Engineer: The target is PasA, a protein from Haliea, and the binder is a nanobody.

Target sequence: MSSLRGQANHALYLGRILLQSWEQAQGAESLPAHLLAQAFGPAVRQHLLRAYGWFLLDLQKPAQLPAEPPACVAALPPTAPGKAQPAELTEFAQLEADGWLAPLLQEPGTETPRRSEGSLAATASGLPDRTELQSIADRLDAAFSRMGDLLDEC

Starting nanobody: QVQLVESGGGLVQAGGSLRLSCAASGYSISTYTMGWYRQAPGKERELVAGITAGVPITYYADSVKGRFTISRDNAKNTVYLQMNSLKPEDTAVYYCAARSESRSFRRYWGQGTQVTVSS

Predicted complex (target, then binder):
């Protein structure tokens, strides 16, 4: 049976496969880094967004599943009458707005006014590079593991 | 096409209150996550408060919890930030932001409104 948690982990795994291939291609130094980012970045981003969406559904456990995973907390289906929203959704909504999820939720090619360090964060495109996407994947994995342990203890 | 206009900023003494408004035009905010951000001189823009569309979840920076309240009025296409117990460190330009729920995540920013809290 394909569980919501299983779907989240599968999508994360697909993103990790691409991140590994991207790292190998960078190490080969046969192609410009910019072209590799164009080739891999959007696909990795899409897989990570889907992983996150399935994870959000697993947290909420709605009575009816949408056809596609939500892109963010705000896109979750309505909570069933009489059921409280999981408190964890507030944490993730804040991470989307001003945390490690924010780069995943940026429209490609738009200004990114919240980049604070000024180095890699000051890239002209505003899109995450491989290192940033790898960090997001690692944080999603940690979040899935932490919340999975809590949900299993119920 | 979405335009956001902040108002309600100004000078206030510490301990005082202000209410910021963000009027949107071009689109309905009912499907957007709305937020207030602030930027003090020499600092990075930081989240102050946010409110999601649909399933309303509010969230706040730790520095403002208990003092600030975000709300939205979809009928007036407006978002508010009620700021109470203001401190000099709240001095900043406050920006309203709207983020689409779609996978494009198109984001719109206002021009900002100055809030100055005198000691």
């Amino acid at each position: 049976m394909s569980s919501l948690r299983g779907q989240a982990n599968h999508a994360l795994y697909l993103g990790r496969i691409l991140l590994q291939s991207w790292e190998q291609a960078q190490g080969a130094e046969s192609l410009p880094a910019h072209l590799l980012a164009q080739a891999f970045g959007p696909a990795v981003r899409q897989h990570l967004l889907r992983a996150y969406g399935w994870f959000l559904l697993d947290l909420q456990k709605p009575a009816q599943l949408p056809a596609e995973p939500p892109a963010c907390v705000a896109a979750l289906p309505p909570t069933a009458p009489g059921k409280a929203q999981p408190a964890e959704l507030t944490e993730f909504a804040q991470l989307e707005a001003d945390g490690w999820l924010a780069p995943l939720l940026q429209e490609p090619g738009t200004e990114t006014p919240r980049r604070s360090e000024g180095s890699l964060a000051a890239t002209a495109s505003g899109l995450p590079d491989r290192t940033e996407l790898q960090s997001i994947a690692d944080r999603l994995d940690a979040a899935f593991s932490r919340m999975g342990d809590l949900l299993d203890e119920c | 096409q979405v335009q956001l206009v902040e108002s309600g900023g100004g000078l206030v003494q510490a301990g005082g209150s202000l209410r910021l408004s963000c009027a949107a035009s071009g689109y309905s905010i009912s499907t957007y996550t709305m937020g207030w951000y602030r930027q003090a001189p020499g600092k990075e823009r930081e989240l102050v408060a946010g409110i999601t569309a649909g399933v309303p979840i509010t969230y706040y920076a730790d520095s403002v919890k208990g003092r600030f309240t975000i709300s939205r009025d979809n009928a007036k296409n407006t978002v508010y930030l009620q700021m109470n117990s203001l401190k000099p460190e709240d001095t900043a330009v406050y920006y309203c932001a709207a983020r689409s729920e779609s996978r494009s995540f198109r984001r719109y920013w206002g021009q900002g409104t100055q809030v100055t809290v005198s000691s």

Where does the nanobody sit?

Analyst: Against a patch of helices and adjoining loops, which it meets mainly with CDR2, CDR3 and part of its framework. Every structure and outcome here is a computed prediction, not a measurement. Numbering runs sequentially along each chain and follows no antibody scheme.

Engineer: The first trial is S104M in CDR3, where the serine only grazes target Glu107. What happens?

Analyst: It is a predicted loss, so the start remains the running best. The variant has no reliable placement on the target, leaving the cause unclear.

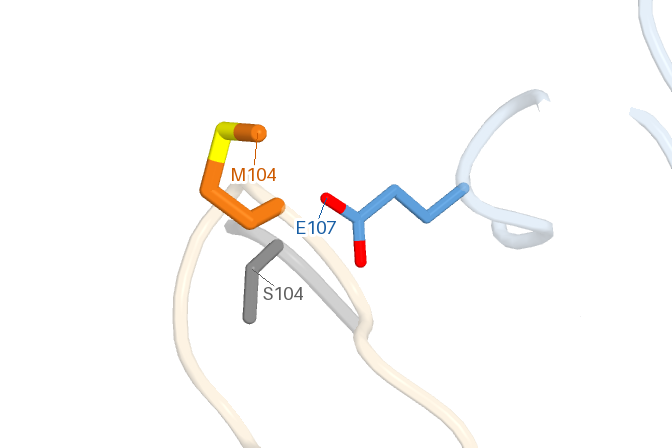
S104M near target Glu107, with the old side chain gray, the new one orange and target residues blue. The close-ups each come from a single predicted structure, whose polar contacts are dashed; some don't hold up in repeat predictions, and the text doesn't count them.

Engineer: What about V55Q in CDR2? The valine just brushes target Gln85.

Analyst: That brings a large predicted gain and is carried forward. Binder Gln55 rests against target Pro78 and hydrogen-bonds to Thr79, including its backbone. The longer, polar side chain probably reaches loop groups that valine cannot bond with.

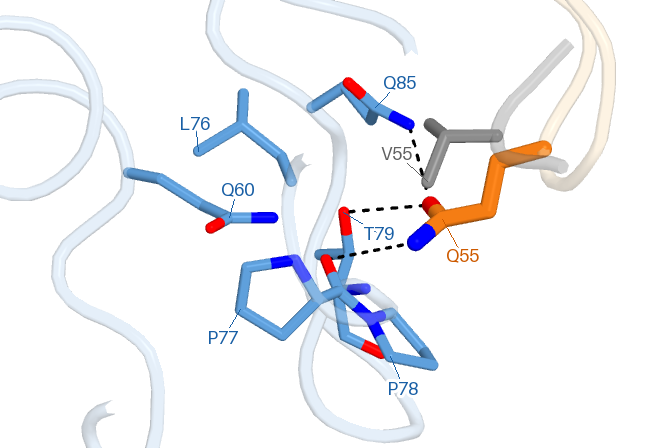
V55Q with target Pro78, Thr79 and Gln85.

Engineer: Next come R99W and R107K in CDR3. Binder Arg99 forms a salt bridge with target Glu96, while binder Arg107 has no steady partner.

Analyst: The pair is predicted to be strongly deleterious, and no dependable pose emerges. Tryptophan cannot replace the charge pairing, which is a plausible cause, though the two edits are not separated.

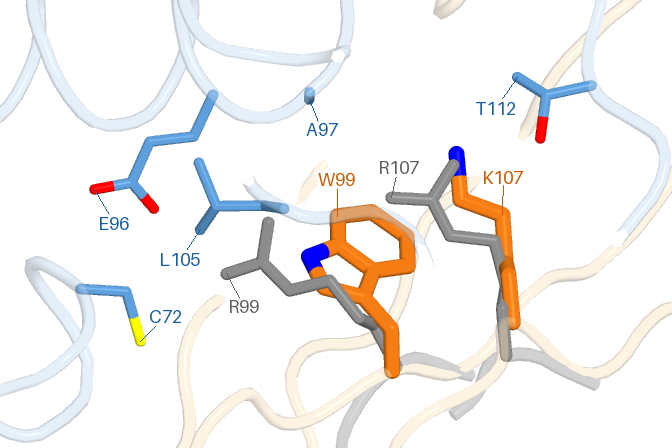
R99W and R107K overlaid on the earlier pose, with target Glu96, Ala97 and Leu105.

Engineer: And E101D with R106K? In CDR3, Glu101 touches target Ala74, and Arg106 lies against target Glu107 in a salt bridge.

Analyst: Together they are predicted to be neutral and are not kept. Binder Asp101 touches target Cys72 as well as Ala74, and binder Lys106 retains the bridge. Both edits preserve charge, which may be why little changes.

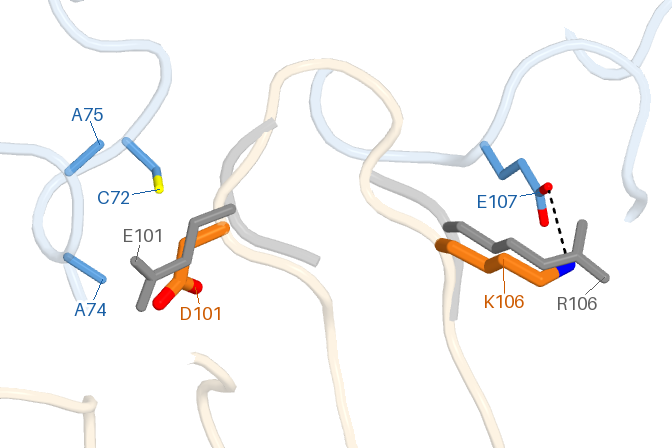
E101D and R106K with target Cys72, Ala74 and Glu107.

Engineer: Now Y59L, R106S and R107Q. Tyr59 in CDR2 covers target Ala93, Gln94 and Ala97. Of the two binder arginines, only Arg106 has a steady partner, target Glu107.

Analyst: A large predicted loss follows, with no trustworthy pose. Removing an aromatic ring from the helix surface could matter, as could removing two positive charges near acidic target residues.

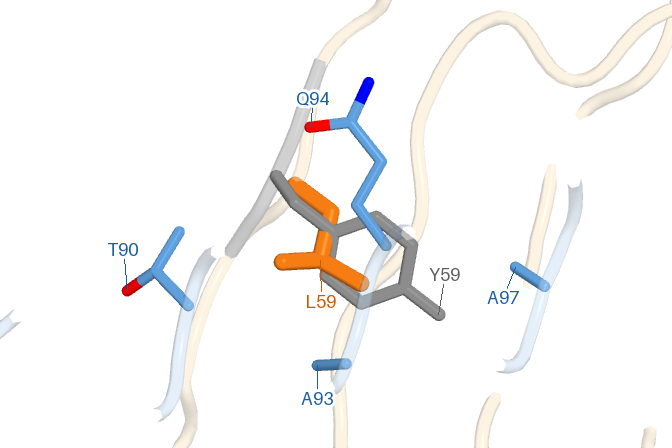
Y59L overlaid on the earlier pose, with target Ala93, Gln94 and Ala97.

Engineer: How do T58R, Y59F and R106K fare? Thr58 in CDR2 skims target Thr90, and binder Tyr59 and Arg106 have the contacts just described.

Analyst: They give a predicted gain, and all three join the running best. Binder Phe59 covers the same helix residues, so the hydroxyl seems dispensable. Binder Arg58 still only skims target Thr90, and binder Lys106 now makes just a glancing contact with target Glu107. These contacts do not explain the gain.

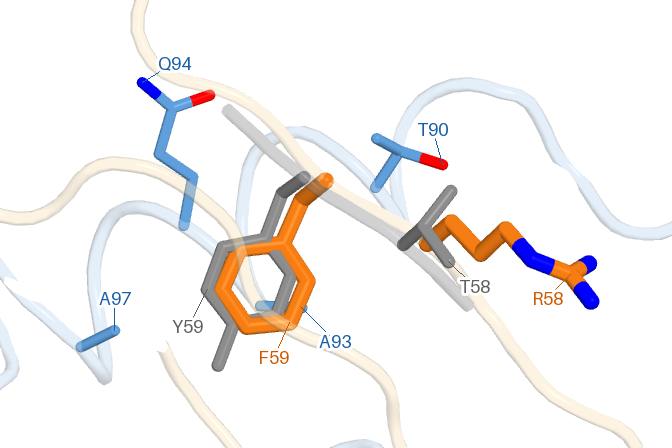
T58R and Y59F with target Thr90, Ala93, Gln94 and Ala97.

Engineer: What does R99K do, replacing the arginine that pairs with target Glu96?

Analyst: It is predicted to be deleterious. The lysine gives up the salt bridge, instead touching target Leu105 and hydrogen-bonding to its backbone. Positive charge alone seems insufficient, and arginine's reach and broad, flat tip probably suit the glutamate better.

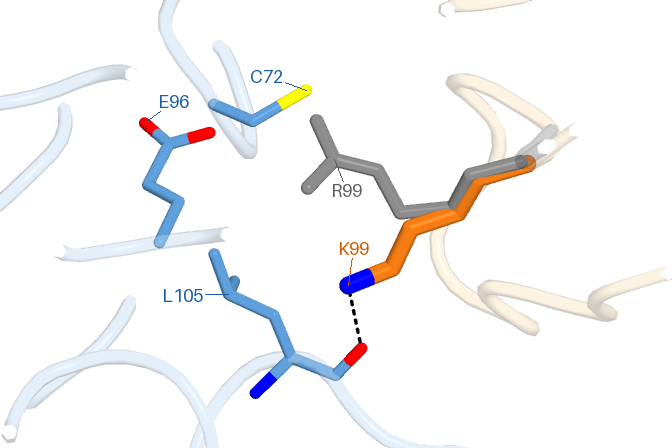
R99K with target Cys72, Glu96 and Leu105.

Engineer: Take I57W with R103Q. Ile57 in CDR2 nestles against target Gln85, Leu89 and Thr90. Arg103 in CDR3 touches target Ala71, hydrogen-bonds to the backbone of Pro69 and sits near the target's like-charged Arg50.

Analyst: The predicted loss is large. The tryptophan contacts target Val73, Gln85 and Leu89 but not Thr90, and the glutamine has no lasting contact. Either the ring's bulk or the lost arginine contacts could be responsible.

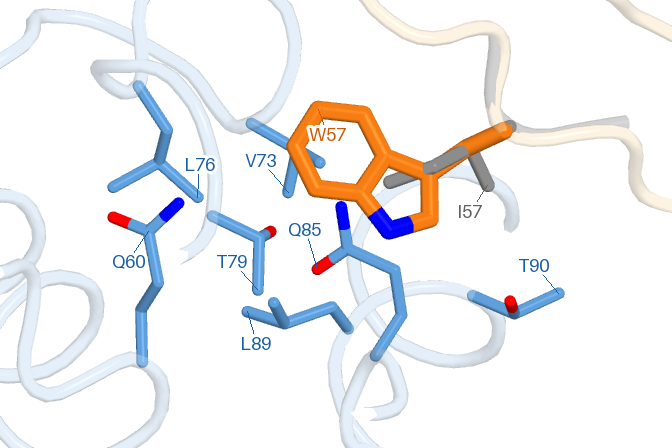
I57W with target Val73, Gln85, Leu89 and Thr90.

Engineer: What of S100D with E101D? Ser100 in CDR3 has no steady contact, and its neighbour Glu101 touches target Ala74.

Analyst: This pair is predicted to be beneficial and is carried forward. Binder Asp100 has no steady partner either, while Asp101 touches target Cys72 and Ala74. The pose shifts, and binder Arg107 now hydrogen-bonds to the backbone of target Glu96 and Ala97. Binder Arg103 leaves target Arg50 and Pro69, and binder Phe105 leaves target Leu49. The new bonds and reduced repulsion may explain the gain, but neither edit is tested alone.

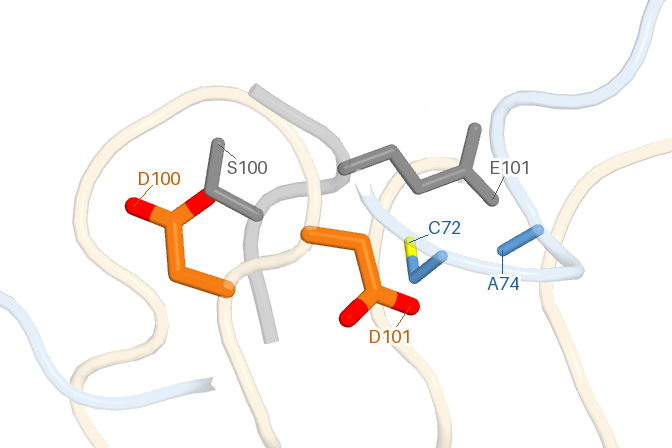
S100D and E101D with target Cys72 and Ala74.

Engineer: Then R99S, R103F and K106R. In the binder, Arg99 still pairs with target Glu96, Arg103 now grazes target Glu107, and Lys106 has no regular partner.

Analyst: The set is predicted to be strongly deleterious, and the nanobody cannot be placed with confidence. Serine cannot form the salt bridge, a likely contributor given the R99K result, though the other edits may add to it.

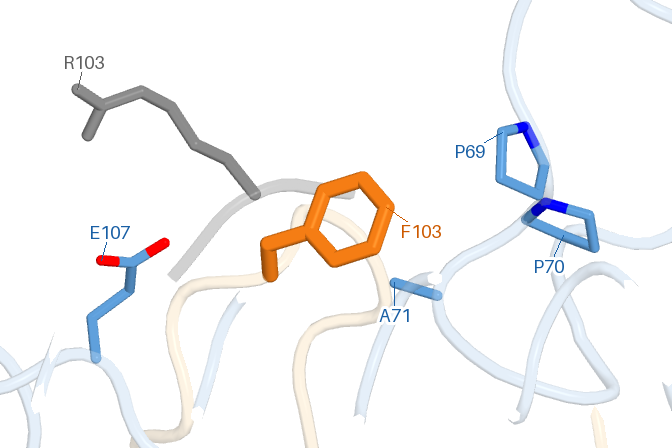
R103F overlaid on the earlier pose, with target Pro69, Ala71 and Glu107.

Engineer: How about F105Y and R107Y? Phe105 in CDR3 sits against target Ala71, Cys72 and Leu105, and binder Arg107 bonds to the backbone of target Glu96 and Ala97.

Analyst: They produce a large predicted loss. The pose is different, with binder Tyr105 against target Arg146, Met147 and Leu150, and binder Tyr107 hydrogen-bonded to target Glu88. A hydroxyl may fit the original nonpolar patch poorly, or the arginine's bonds may be needed to hold the loop there.

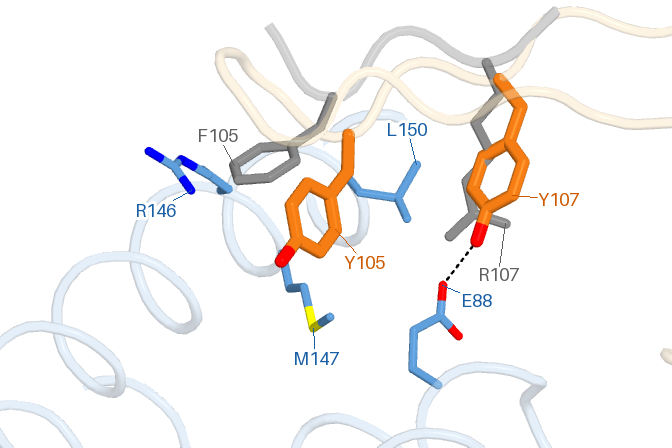
F105Y and R107Y with target Glu88, Arg146, Met147 and Leu150, the old binder overlaid on the variant's pose.

Engineer: And R99F alone, at the arginine bridging to target Glu96?

Analyst: That single edit is predicted to be strongly deleterious, leaving no reliable pose. A phenyl ring offers the glutamate neither charge nor hydrogen bonds, which supports the salt bridge as an anchor.

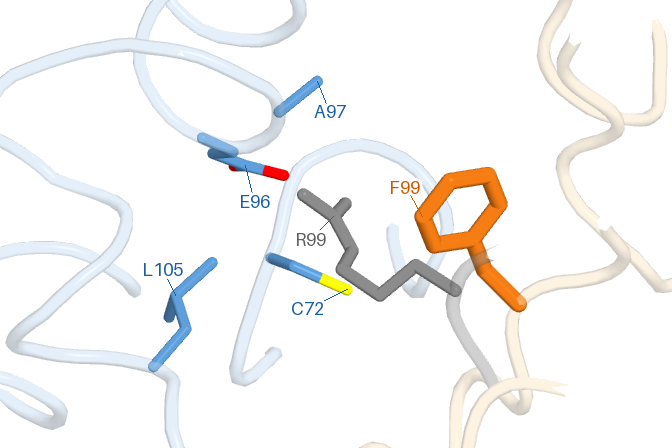
R99F with target Glu96, Ala97 and Leu105.

Engineer: Consider T52W, R99H and F105R. Thr52 in CDR2 touches target Ala74, binder Arg99 pairs with target Glu96, and binder Phe105 covers target Ala71, Cys72 and Leu105.

Analyst: The result is a large predicted loss, with placement uncertain. Tryptophan may crowd a small contact, histidine is short and mostly uncharged, and arginine puts charge on a nonpolar patch. Any of these could contribute.

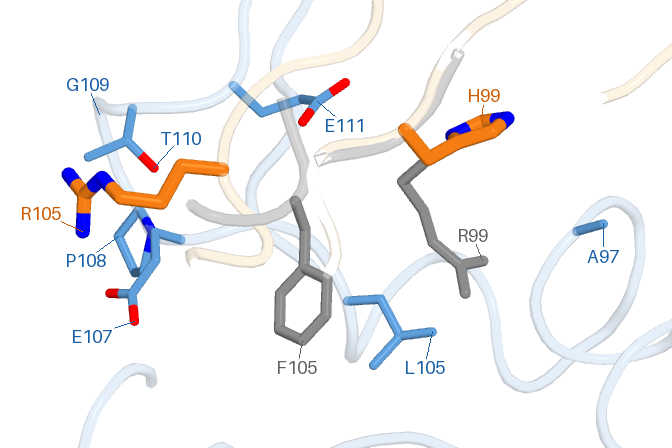
R99H and F105R overlaid on the earlier pose, with target Ala97, Leu105 and Glu107.

Engineer: What follows from I57S and R103E? Binder Ile57 contacts target Gln85, Leu89 and Thr90, while binder Arg103 only brushes target Glu107.

Analyst: A large predicted loss, and no convincing pose. Serine probably gives up nonpolar packing against the leucine, and the new glutamate may repel target Glu107. Their effects cannot be told apart.

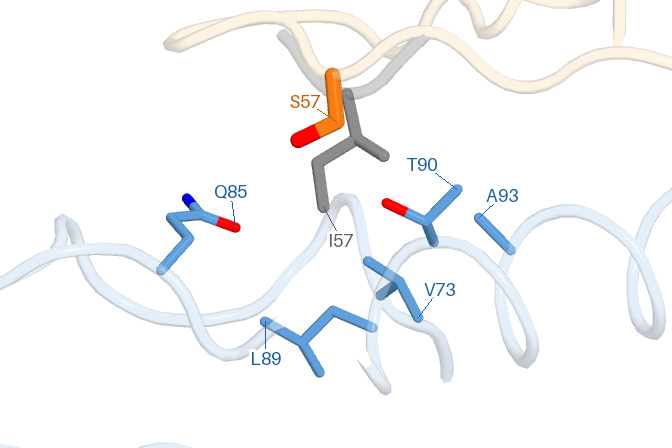
I57S overlaid on the earlier pose, with target Gln85, Leu89 and Thr90.

Engineer: And I57Y by itself, starting from those same isoleucine contacts?

Analyst: It is predicted to be neutral, so isoleucine stays. Tyrosine contacts target Val73, Gln85 and Leu89, apparently a fair exchange for losing Thr90. Tryptophan reaches the same three residues, so the loss in that trial may reflect its greater size or the accompanying R103Q.

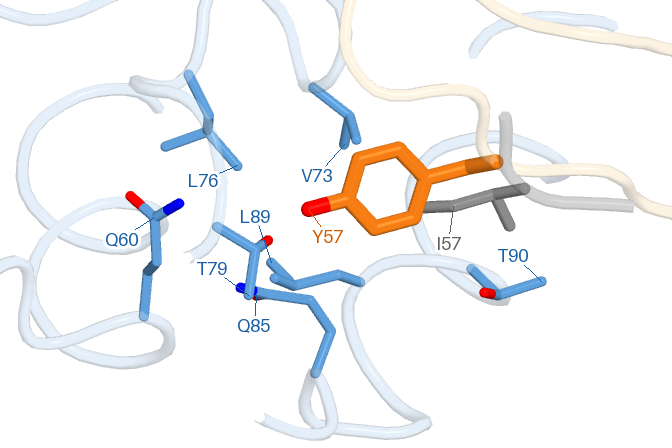
I57Y with target Val73, Gln85, Leu89 and Thr90.

Engineer: Now F105Y, R107E and Y108E in CDR3. Phe105 lies on the patch around target Cys72, binder Arg107 bonds to the backbone of target Glu96 and Ala97, and binder Tyr108 has no steady contact.

Analyst: These are predicted to be strongly deleterious, without a dependable pose. Glutamate cannot donate arginine's hydrogen bonds, and two more acids may be repelled by this acidic stretch. The share due to F105Y remains unknown.

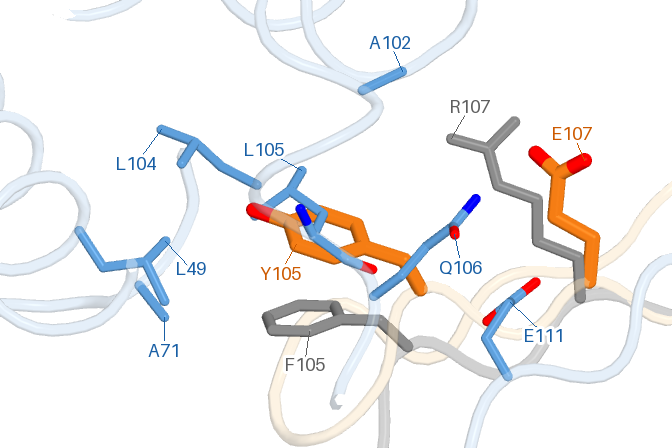
F105Y and R107E overlaid on the earlier pose, with target Ala71, Leu105 and Glu111.

Engineer: What about T33I in CDR1, where threonine lightly touches target Ala74?

Analyst: It causes a large predicted loss. Isoleucine settles against that alanine, but the pose shifts. Binder Gln55 and Arg103 gain hydrogen bonds to target Gln85 and Pro69, respectively, while binder Asp101 loses target Cys72 and binder Arg107 loses both backbone bonds. The larger side chain seems to buy a local contact at the expense of CDR3's fit.

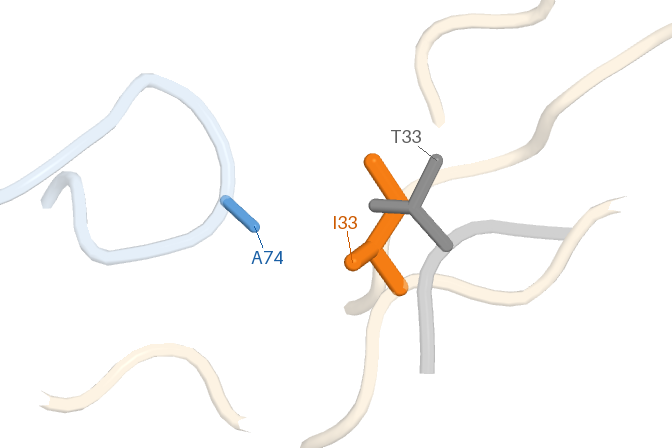
T33I with target Ala74.

Engineer: Which design is best overall?

Analyst: The one carrying V55Q, T58R, Y59F, S100D, E101D and R106K. It shows a large predicted gain over the start and a confidently modelled interface.

Its sequence: QVQLVESGGGLVQAGGSLRLSCAASGYSISTYTMGWYRQAPGKERELVAGITAGQPIRFYADSVKGRFTISRDNAKNTVYLQMNSLKPEDTAVYYCAARDDSRSFKRYWGQGTQVTVSS

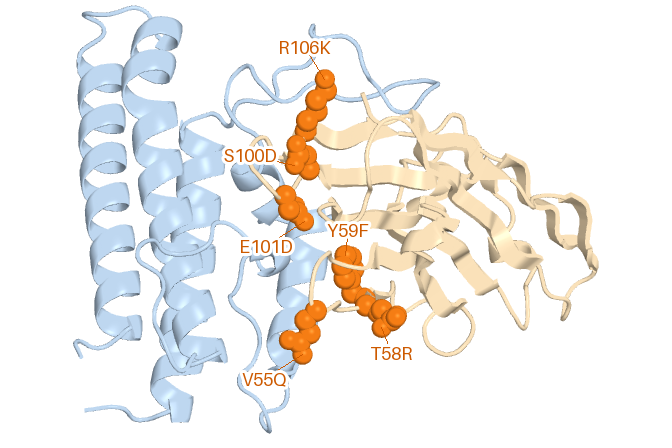
The whole final complex, with the target pale blue, the binder pale orange and side chains that differ from the start as orange spheres.

Engineer: So what does this target want from a binder?

Analyst: The predictions most clearly favor glutamine at binder position 55, hydrogen-bonding to target Thr79, and arginine at 99, pairing with target Glu96. They accept isoleucine or tyrosine at 57 against target Leu89. With less certainty, because the edits come in groups, they favor an aromatic ring at 59 over target Ala93 and Ala97, phenylalanine at 105 on the nonpolar patch, and arginine at 107 bonding to the helix backbone. Aspartates at binder positions 100 and 101 are favored as a pair. Binder Thr52 meets target Ala74, and framework Tyr37 and Leu47 meet the region around target Ala97, though none of these is tested alone.

The predictions argue against replacing binder Arg99, even with lysine, and against isoleucine at 33. They also disfavor combinations that put serine or tryptophan at 57, or that remove binder Phe105 or Arg107.